# Mutational analysis of a minibinder against Anopheles AGAP008398-PA

The target was the Anopheles protein AGAP008398-PA.

Target sequence: MQSLQIVFVVLLAAVSTMEQHEIAKSLAEQCRAELGGELPEDFATKMRLGDLTLDSETAKCTIQCMFAKVGFTLESGAANRDVLIAKLSKGNPTAKAEAFADVCENNEGETACDKAFSLYQCYHKNKSIFD

Starting binder sequence: MKKPSKEELIEILKDIRDNKGKGYTLEEIIFYLNVASEYSRESGDKAYVKELKQLFREILLQYF

Predicted structure:
Amino acid sequence: MQSLQIVFVVLLAAVSTMEQHEIAKSLAEQCRAELGGELPEDFATKMRLGDLTLDSETAKCTIQCMFAKVGFTLESGAANRDVLIAKLSKGNPTAKAEAFADVCENNEGETACDKAFSLYQCYHKNKSIFD
Amino acid sequence: MKKPSKEELIEILKDIRDNKGKGYTLEEIIFYLNVASEYSRESGDKAYVKELKQLFREILLQYF
């Protein structure tokens, strides 16, 4: 039973992210094509895993394009606190979503792409808030 | 899958949003989102593009 429960929880998590992953792959390709650059072949997987080597200009700008299309950032690259809280609250207590926003909403950078990359880094460094 | 007309796409995206993707496969949802991106780039109708972008965002928010 304990082994089945652990496997069951892992399988549910995998199923819950499968649609997100496939849509993220499609969205990343849309953004890459709009920007006219190149991405590593497994970009969406690396992004989901929080790979910090995705720091080329094309990669950072693809992250901003994706974040802006979903609404996590404004077109300026600034974090959209209200959207972040609304989204993160759907699977977590609101207090945890607010704690994350408090830590990460002041994403800094010279460009919109740099700001989005800062938010990306902050999310992956702090996603344990939602454990 | 056949590419919908501009008017058909709006109705399809509203249906996806309102029913949270029920009745559509993931492949179909991705296809229609890609068509929305294409029509947003090609159309000179600002009101149409604004409505497409809003529907696009609302659907994406169901997954992210």

All structures and binding effects were computed, and none was tested experimentally.

## 1. R41Q+F64L

In the starting binder, R41 on helix 2 formed a salt bridge with target E34. The C-terminal F64 lay against target Q20, I23, A24 and V70 and made a backbone hydrogen bond to K87. In the prediction, R41Q+F64L seemed to hurt binding severely, so the starting design remained the reference. The variant could not be placed reliably on the target. Either the missing charge or the smaller terminal side chain may have been responsible.

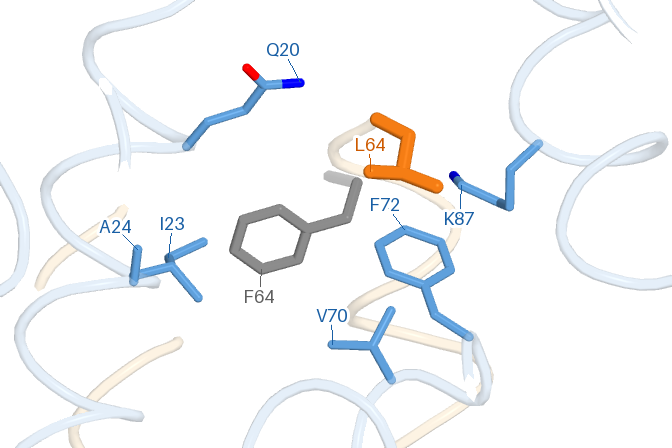
F64L overlaid on the reference pose near target Q20, I23, A24 and V70, with the old side chain gray, the new one orange and target residues blue. In every panel, a dashed line is a polar contact in that particular model; the text goes by what most predictions agree on, which may be fewer bonds.

## 2. K20R+R41Q+F56S

Binder K20 sat in a loop without a stable target contact, R41 paired with target E34, and F56 on helix 3 rested against target L27 and K69. It would seem that K20R+R41Q+F56S left predicted affinity much higher, and this variant became the reference.

Q41 packed against target E34, S56 made no lasting contact, and R20 lay near the like-charged target K90. Binder S37 exchanged its hydrogen bond to target Q30 for a packing contact. These contacts did not explain the gain, and no single mutation could be credited.

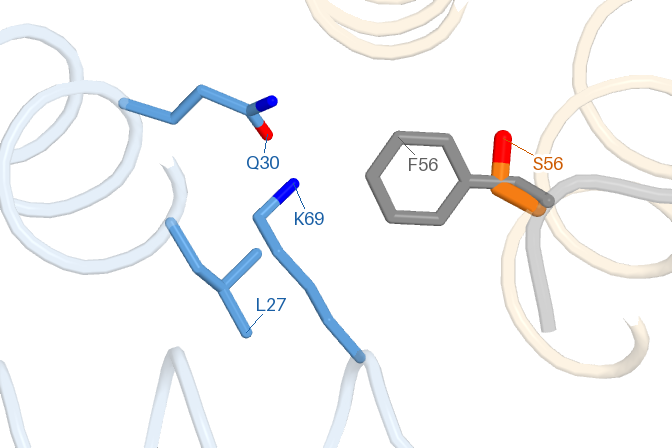
F56S with target L27, Q30 and K69.

## 3. L33F+N34Q+S37D

On binder helix 2, L33 grazed target Q30, N34 hydrogen-bonded to target S26 and Q30, and S37 touched Q30 and hydrogen-bonded to target E34. The L33F+N34Q+S37D variant was predicted to associate far less readily than the reference and was discarded. No dependable complex emerged. Aspartate may have repelled target E34, and the two larger side chains may have crowded Q30.

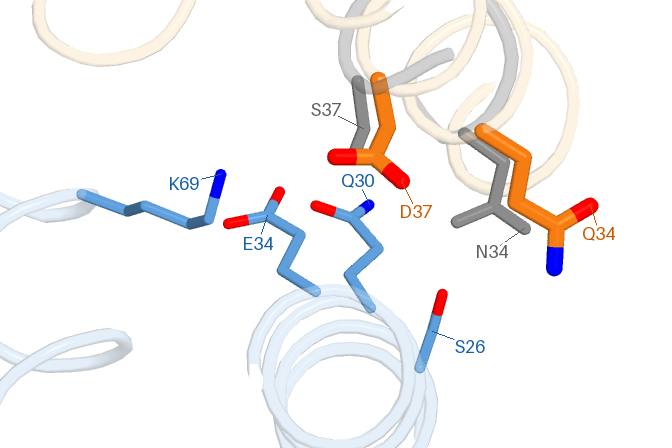
S37D and N34Q overlaid on the reference pose, with target S26, Q30, E34 and K69.

## 4. I30K+Q54E

Binder I30 on helix 2 contacted target E22, I23 and S26, whereas Q54 on helix 3 had no regular partner. With I30K+Q54E, the modelled binder appeared to bind more tightly, and both mutations entered the reference.

K30 formed a salt bridge with target E22 and still packed against I23 and S26. Binder E54 remained unengaged, and N34 lost its hydrogen bond to target S26. Lysine plausibly suited this site because its hydrocarbon stem can pack while its amine reaches the acid, although this step did not separate the two mutations.

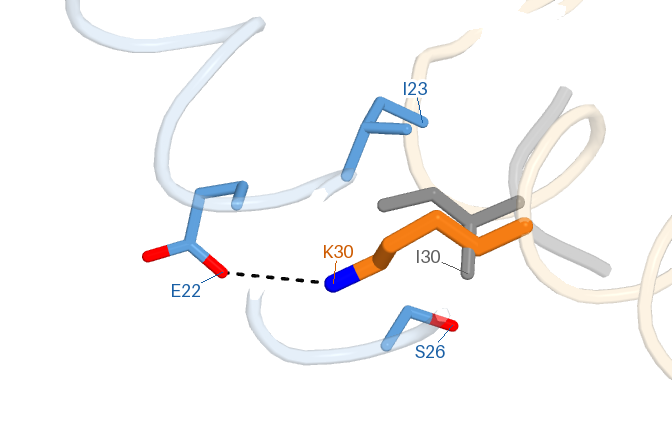
I30K with target E22, I23 and S26.

## 5. L26F+L60I+Q62H

Binder L26 on helix 2 lay against target E19, E22 and I23. On helix 3, L60 contacted target L27, K69 and V70, while Q62 had no consistent contact. Under L26F+L60I+Q62H, the interaction was predicted to be strongly disfavored, and the reference was kept. The binding mode was uncertain. A bulky ring at 26 or a β-branched side chain at 60 may have fitted less well than leucine.

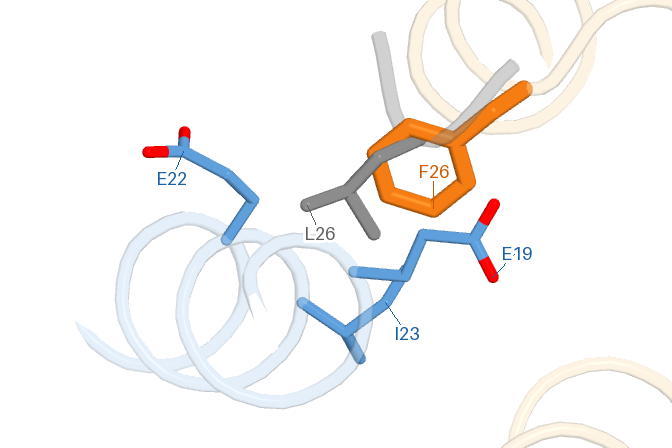
L26F with target E19, E22 and I23.

## 6. K22E+K30I

The binder's loop residue K22 had no stable target contact, while K30 paired with target E22 and touched I23 and S26. All told, the K22E+K30I variant was predicted to bind more weakly and was dropped.

The new glutamate made no lasting contact, and I30 packed against target E22 and I23 without a salt bridge. Binder N34 regained its hydrogen bond to target S26, which apparently did not compensate for the lost charge pair.

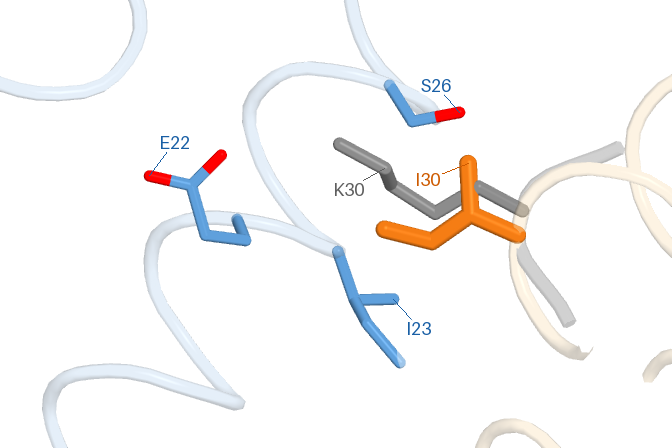
K30I with target E22, I23 and S26.

## 7. E27K+K30I

Binder E27 on helix 2 had no regular target partner, and K30 was salt-bridged to target E22. E27K+K30I seemed to hurt predicted binding, leaving the reference unchanged.

I30 retained packing against target E22, I23 and S26, but K27 did not engage the target. Together with step 6, this suggested that the salt bridge from position 30 was useful and that a lysine one turn away could not replace it.

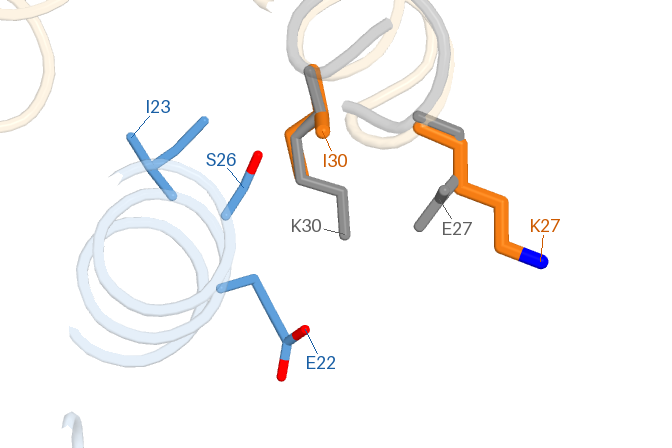
K30I and E27K with target E22, I23 and S26.

## 8. N34T+Q41K+R57S

Binder N34 hydrogen-bonded to target Q30, Q41 rested against target E34, and R57 on helix 3 lay across target K69, V70 and G71. It would seem that N34T+Q41K+R57S left computed affinity lower, and the variant was not retained.

T34 only brushed target S26 and Q30, and K41 touched target E34 without forming a salt bridge. S57 hydrogen-bonded to the backbone of target V70, and binder L61 gained contact with target F72. The lost Q30 hydrogen bond and arginine packing may have outweighed these additions.

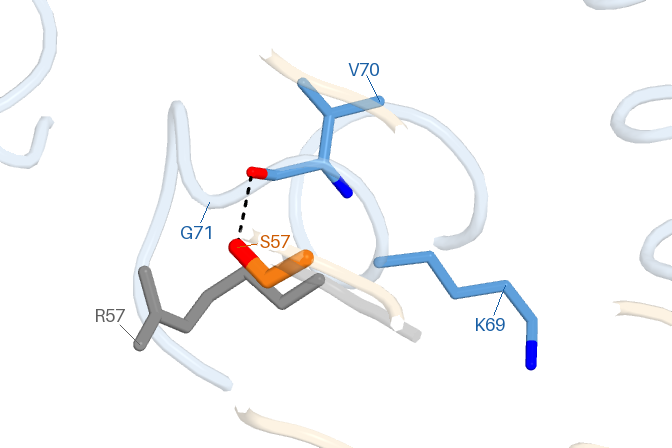
R57S with target K69, V70 and G71.

## 9. R57K+L60I+Q62V

On binder helix 3, R57 covered target K69, V70 and G71, L60 met target L27, K69 and V70, and Q62 was unengaged. The R57K+L60I+Q62V variant was expected to associate much less readily than the reference and was set aside. Its position on the target was unresolved. Sharing L60I with step 5 hinted that leucine's shape mattered, but both steps also replaced Q62 and a second contact residue.

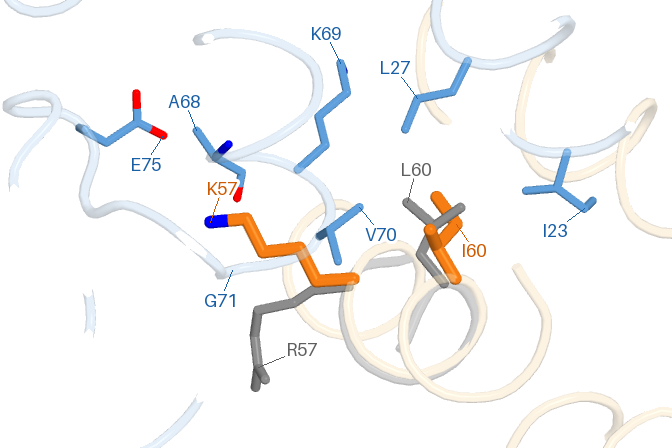
L60I and R57K overlaid on the reference pose, with target L27, K69, V70 and G71.

## 10. S37E+Q41K+Y63L

Binder S37 contacted target Q30 and E34, and Q41 also touched E34. Y63 on helix 3 packed against target I23 and made a backbone hydrogen bond to Q20. With S37E+Q41K+Y63L, the binder appeared in the prediction to bind far less tightly, so the reference stood. No trustworthy arrangement was obtained. As in step 3, an acid at 37 may have repelled target E34, although removing the tyrosine ring could also have contributed.

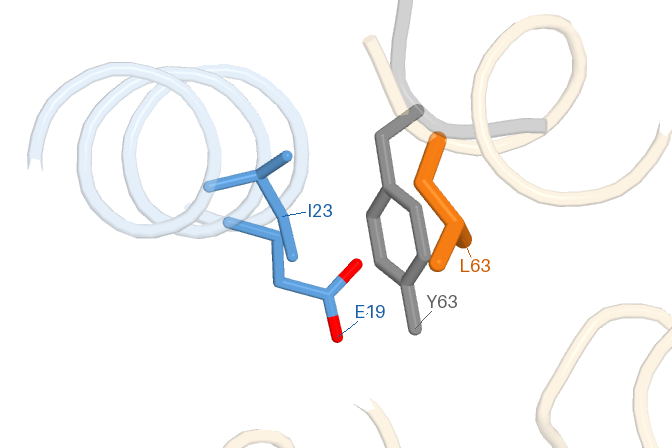
Y63L with target E19 and I23.

## 11. L61Q+F64E

Binder L61 on helix 3 touched target V70, and F64 covered target Q20, I23, A24 and V70. Under L61Q+F64E, the computed interaction was heavily disfavored, and neither mutation was kept. The new contacts could not be assigned. Polar and charged side chains were probably poor partners for this largely nonpolar patch, since burying them requires stripping away bound water.

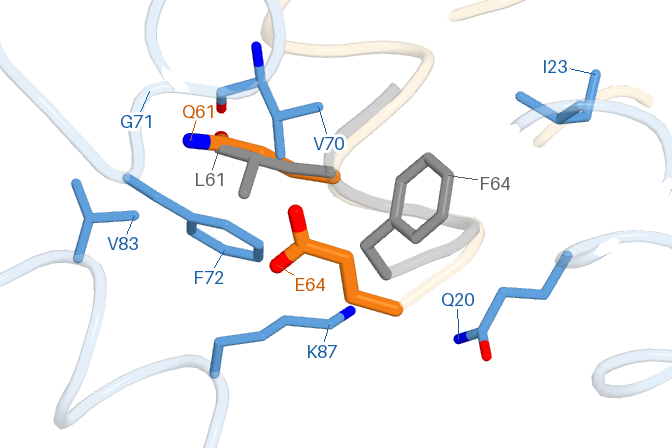
F64E and L61Q overlaid on the reference pose, with target Q20, I23, V70 and K87.

## 12. R20N+L33F+F64L

In the reference, binder R20 had no persistent contact, L33 lightly touched target Q30, and F64 occupied the patch around target I23 and V70. All told, the R20N+L33F+F64L variant was predicted to bind much more weakly and was rejected. It adopted no well-defined bound position. L33F and F64L had each accompanied a large loss before, so either could have contributed.

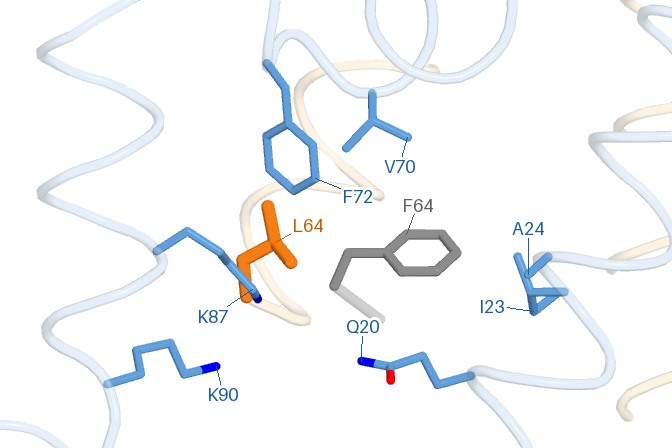
F64L overlaid on the reference pose, with target Q20, I23, A24, V70 and K87.

## 13. Y63T+F64L

Binder Y63 and F64 both lay against target I23, with F64 also reaching Q20, A24 and V70. Y63T+F64L seemed to hurt modelled binding greatly, and the reference was retained. The complex was too uncertain to interpret. Steps 1, 12 and 13 together suggested that leucine could not replace the broad phenylalanine ring, although F64L was not tested alone.

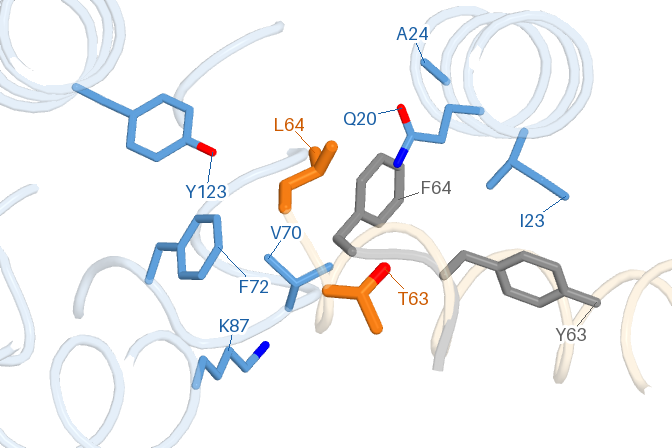
F64L and Y63T overlaid on the reference pose, with target Q20, I23, A24 and V70.

## 14. K30E+N34Q

Binder K30 formed the salt bridge with target E22, and N34 hydrogen-bonded to target Q30. It would seem that K30E+N34Q left predicted affinity far lower, and the pair was not carried forward.

E30 still packed against target I23 and S26 but placed a negative charge beside E22. Q34 only skimmed target Q30. Charge repulsion was a likely cause, consistent with steps 4, 6 and 7, and the lost hydrogen bond may have added to it.

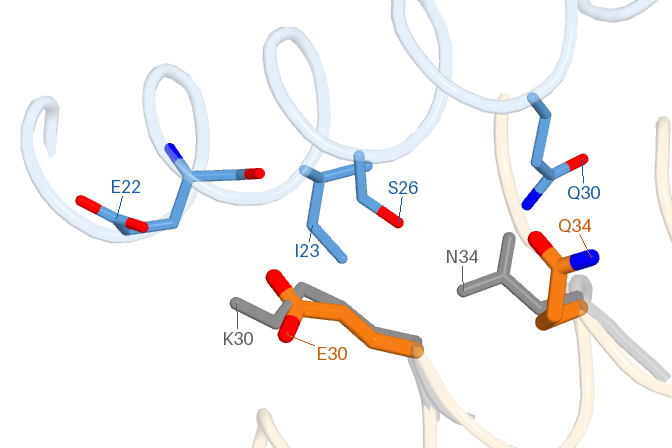
K30E and N34Q with target E22, I23, S26 and Q30.

## 15. L26Y+I29M

On binder helix 2, L26 contacted target E19, E22 and I23, while I29 made marginal contact with I23. The L26Y+I29M variant was predicted to associate far less readily than the reference and was discarded. No reliable placement was found. As in step 5, an aromatic ring may have been too large for position 26, but an effect of I29M could not be excluded.

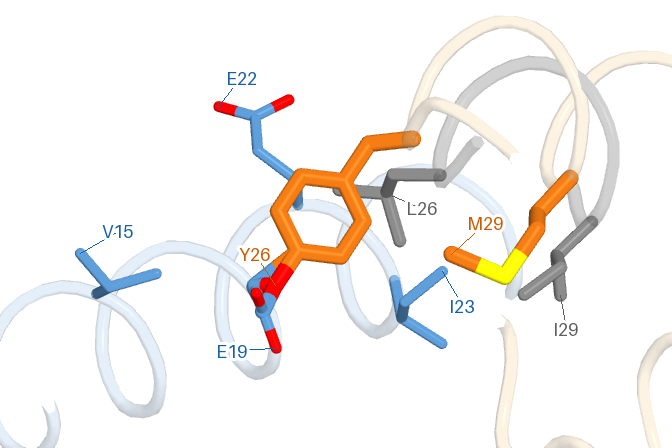
L26Y and I29M with target V15, E19, E22 and I23.

## 16. L33V+S37N

Binder L33 grazed target Q30, while S37 packed against Q30 and hydrogen-bonded to target E34. With L33V+S37N, the modelled binder appeared to bind much less tightly, and the reference was unchanged.

V33 kept the marginal contact, and N37 preserved both of serine's interactions while adding a hydrogen bond to target K69. The contacts therefore did not account for the loss. Valine and asparagine are relatively poor helix formers and might have destabilized helix 2.

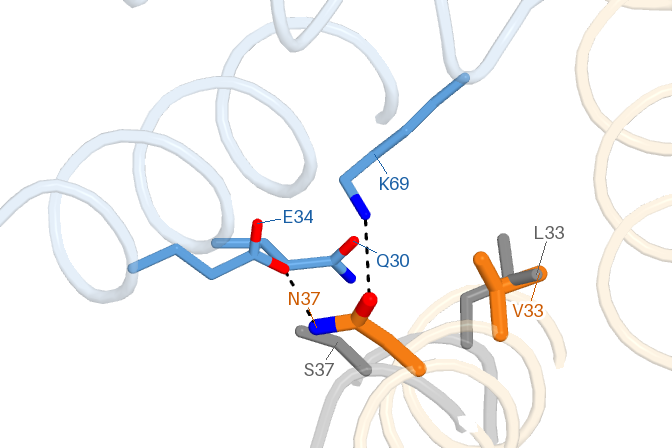
S37N and L33V with target Q30, E34 and K69.

## Final design and target preferences

The best design arose in step 4 and carried K20R+I30K+R41Q+Q54E+F56S. It was predicted to bind far better than the starting design, through a confidently modelled interface.

Final binder sequence: MKKPSKEELIEILKDIRDNRGKGYTLEEIKFYLNVASEYSQESGDKAYVKELKELSREILLQYF

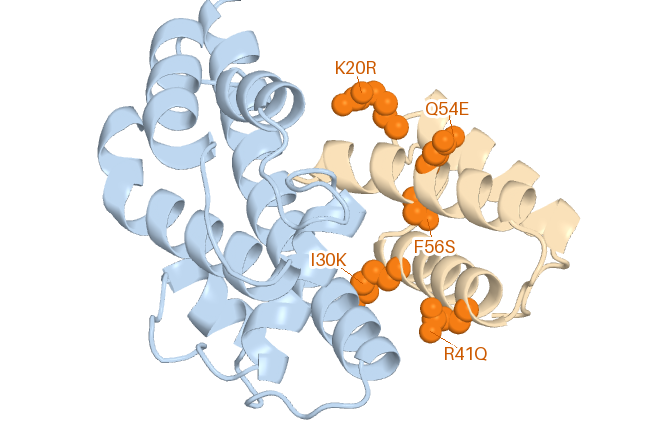
The final complex, with the target pale blue, the binder pale orange and side chains that differ from the start shown as orange spheres.

On binder helix 2, the predictions favored leucine at 26 against target E19, E22 and I23, and lysine at 30 to pair with E22. Further along, they favored neutral polar side chains facing target Q30 and E34: short hydrogen-bonding residues at 34 and 37 (asparagine and serine) and glutamine at 41.

On helix 3 and the C terminus, they favored the long R57 side chain across target K69, V70 and G71, leucines at 60 and 61 around target V70, and the aromatic Y63 and F64 against target I23. The ring at binder position 56 appeared dispensable.

The predictions disfavored variants with acids at binder positions 30 or 37, aromatic rings at 26 or 33, isoleucine at 60, or smaller or more polar replacements at 61, 63 and 64. An added hydrogen bond did not guarantee a gain. Because every step combined mutations, these preferences remain inferences, best supported for a positive charge at 30 and phenylalanine at 64.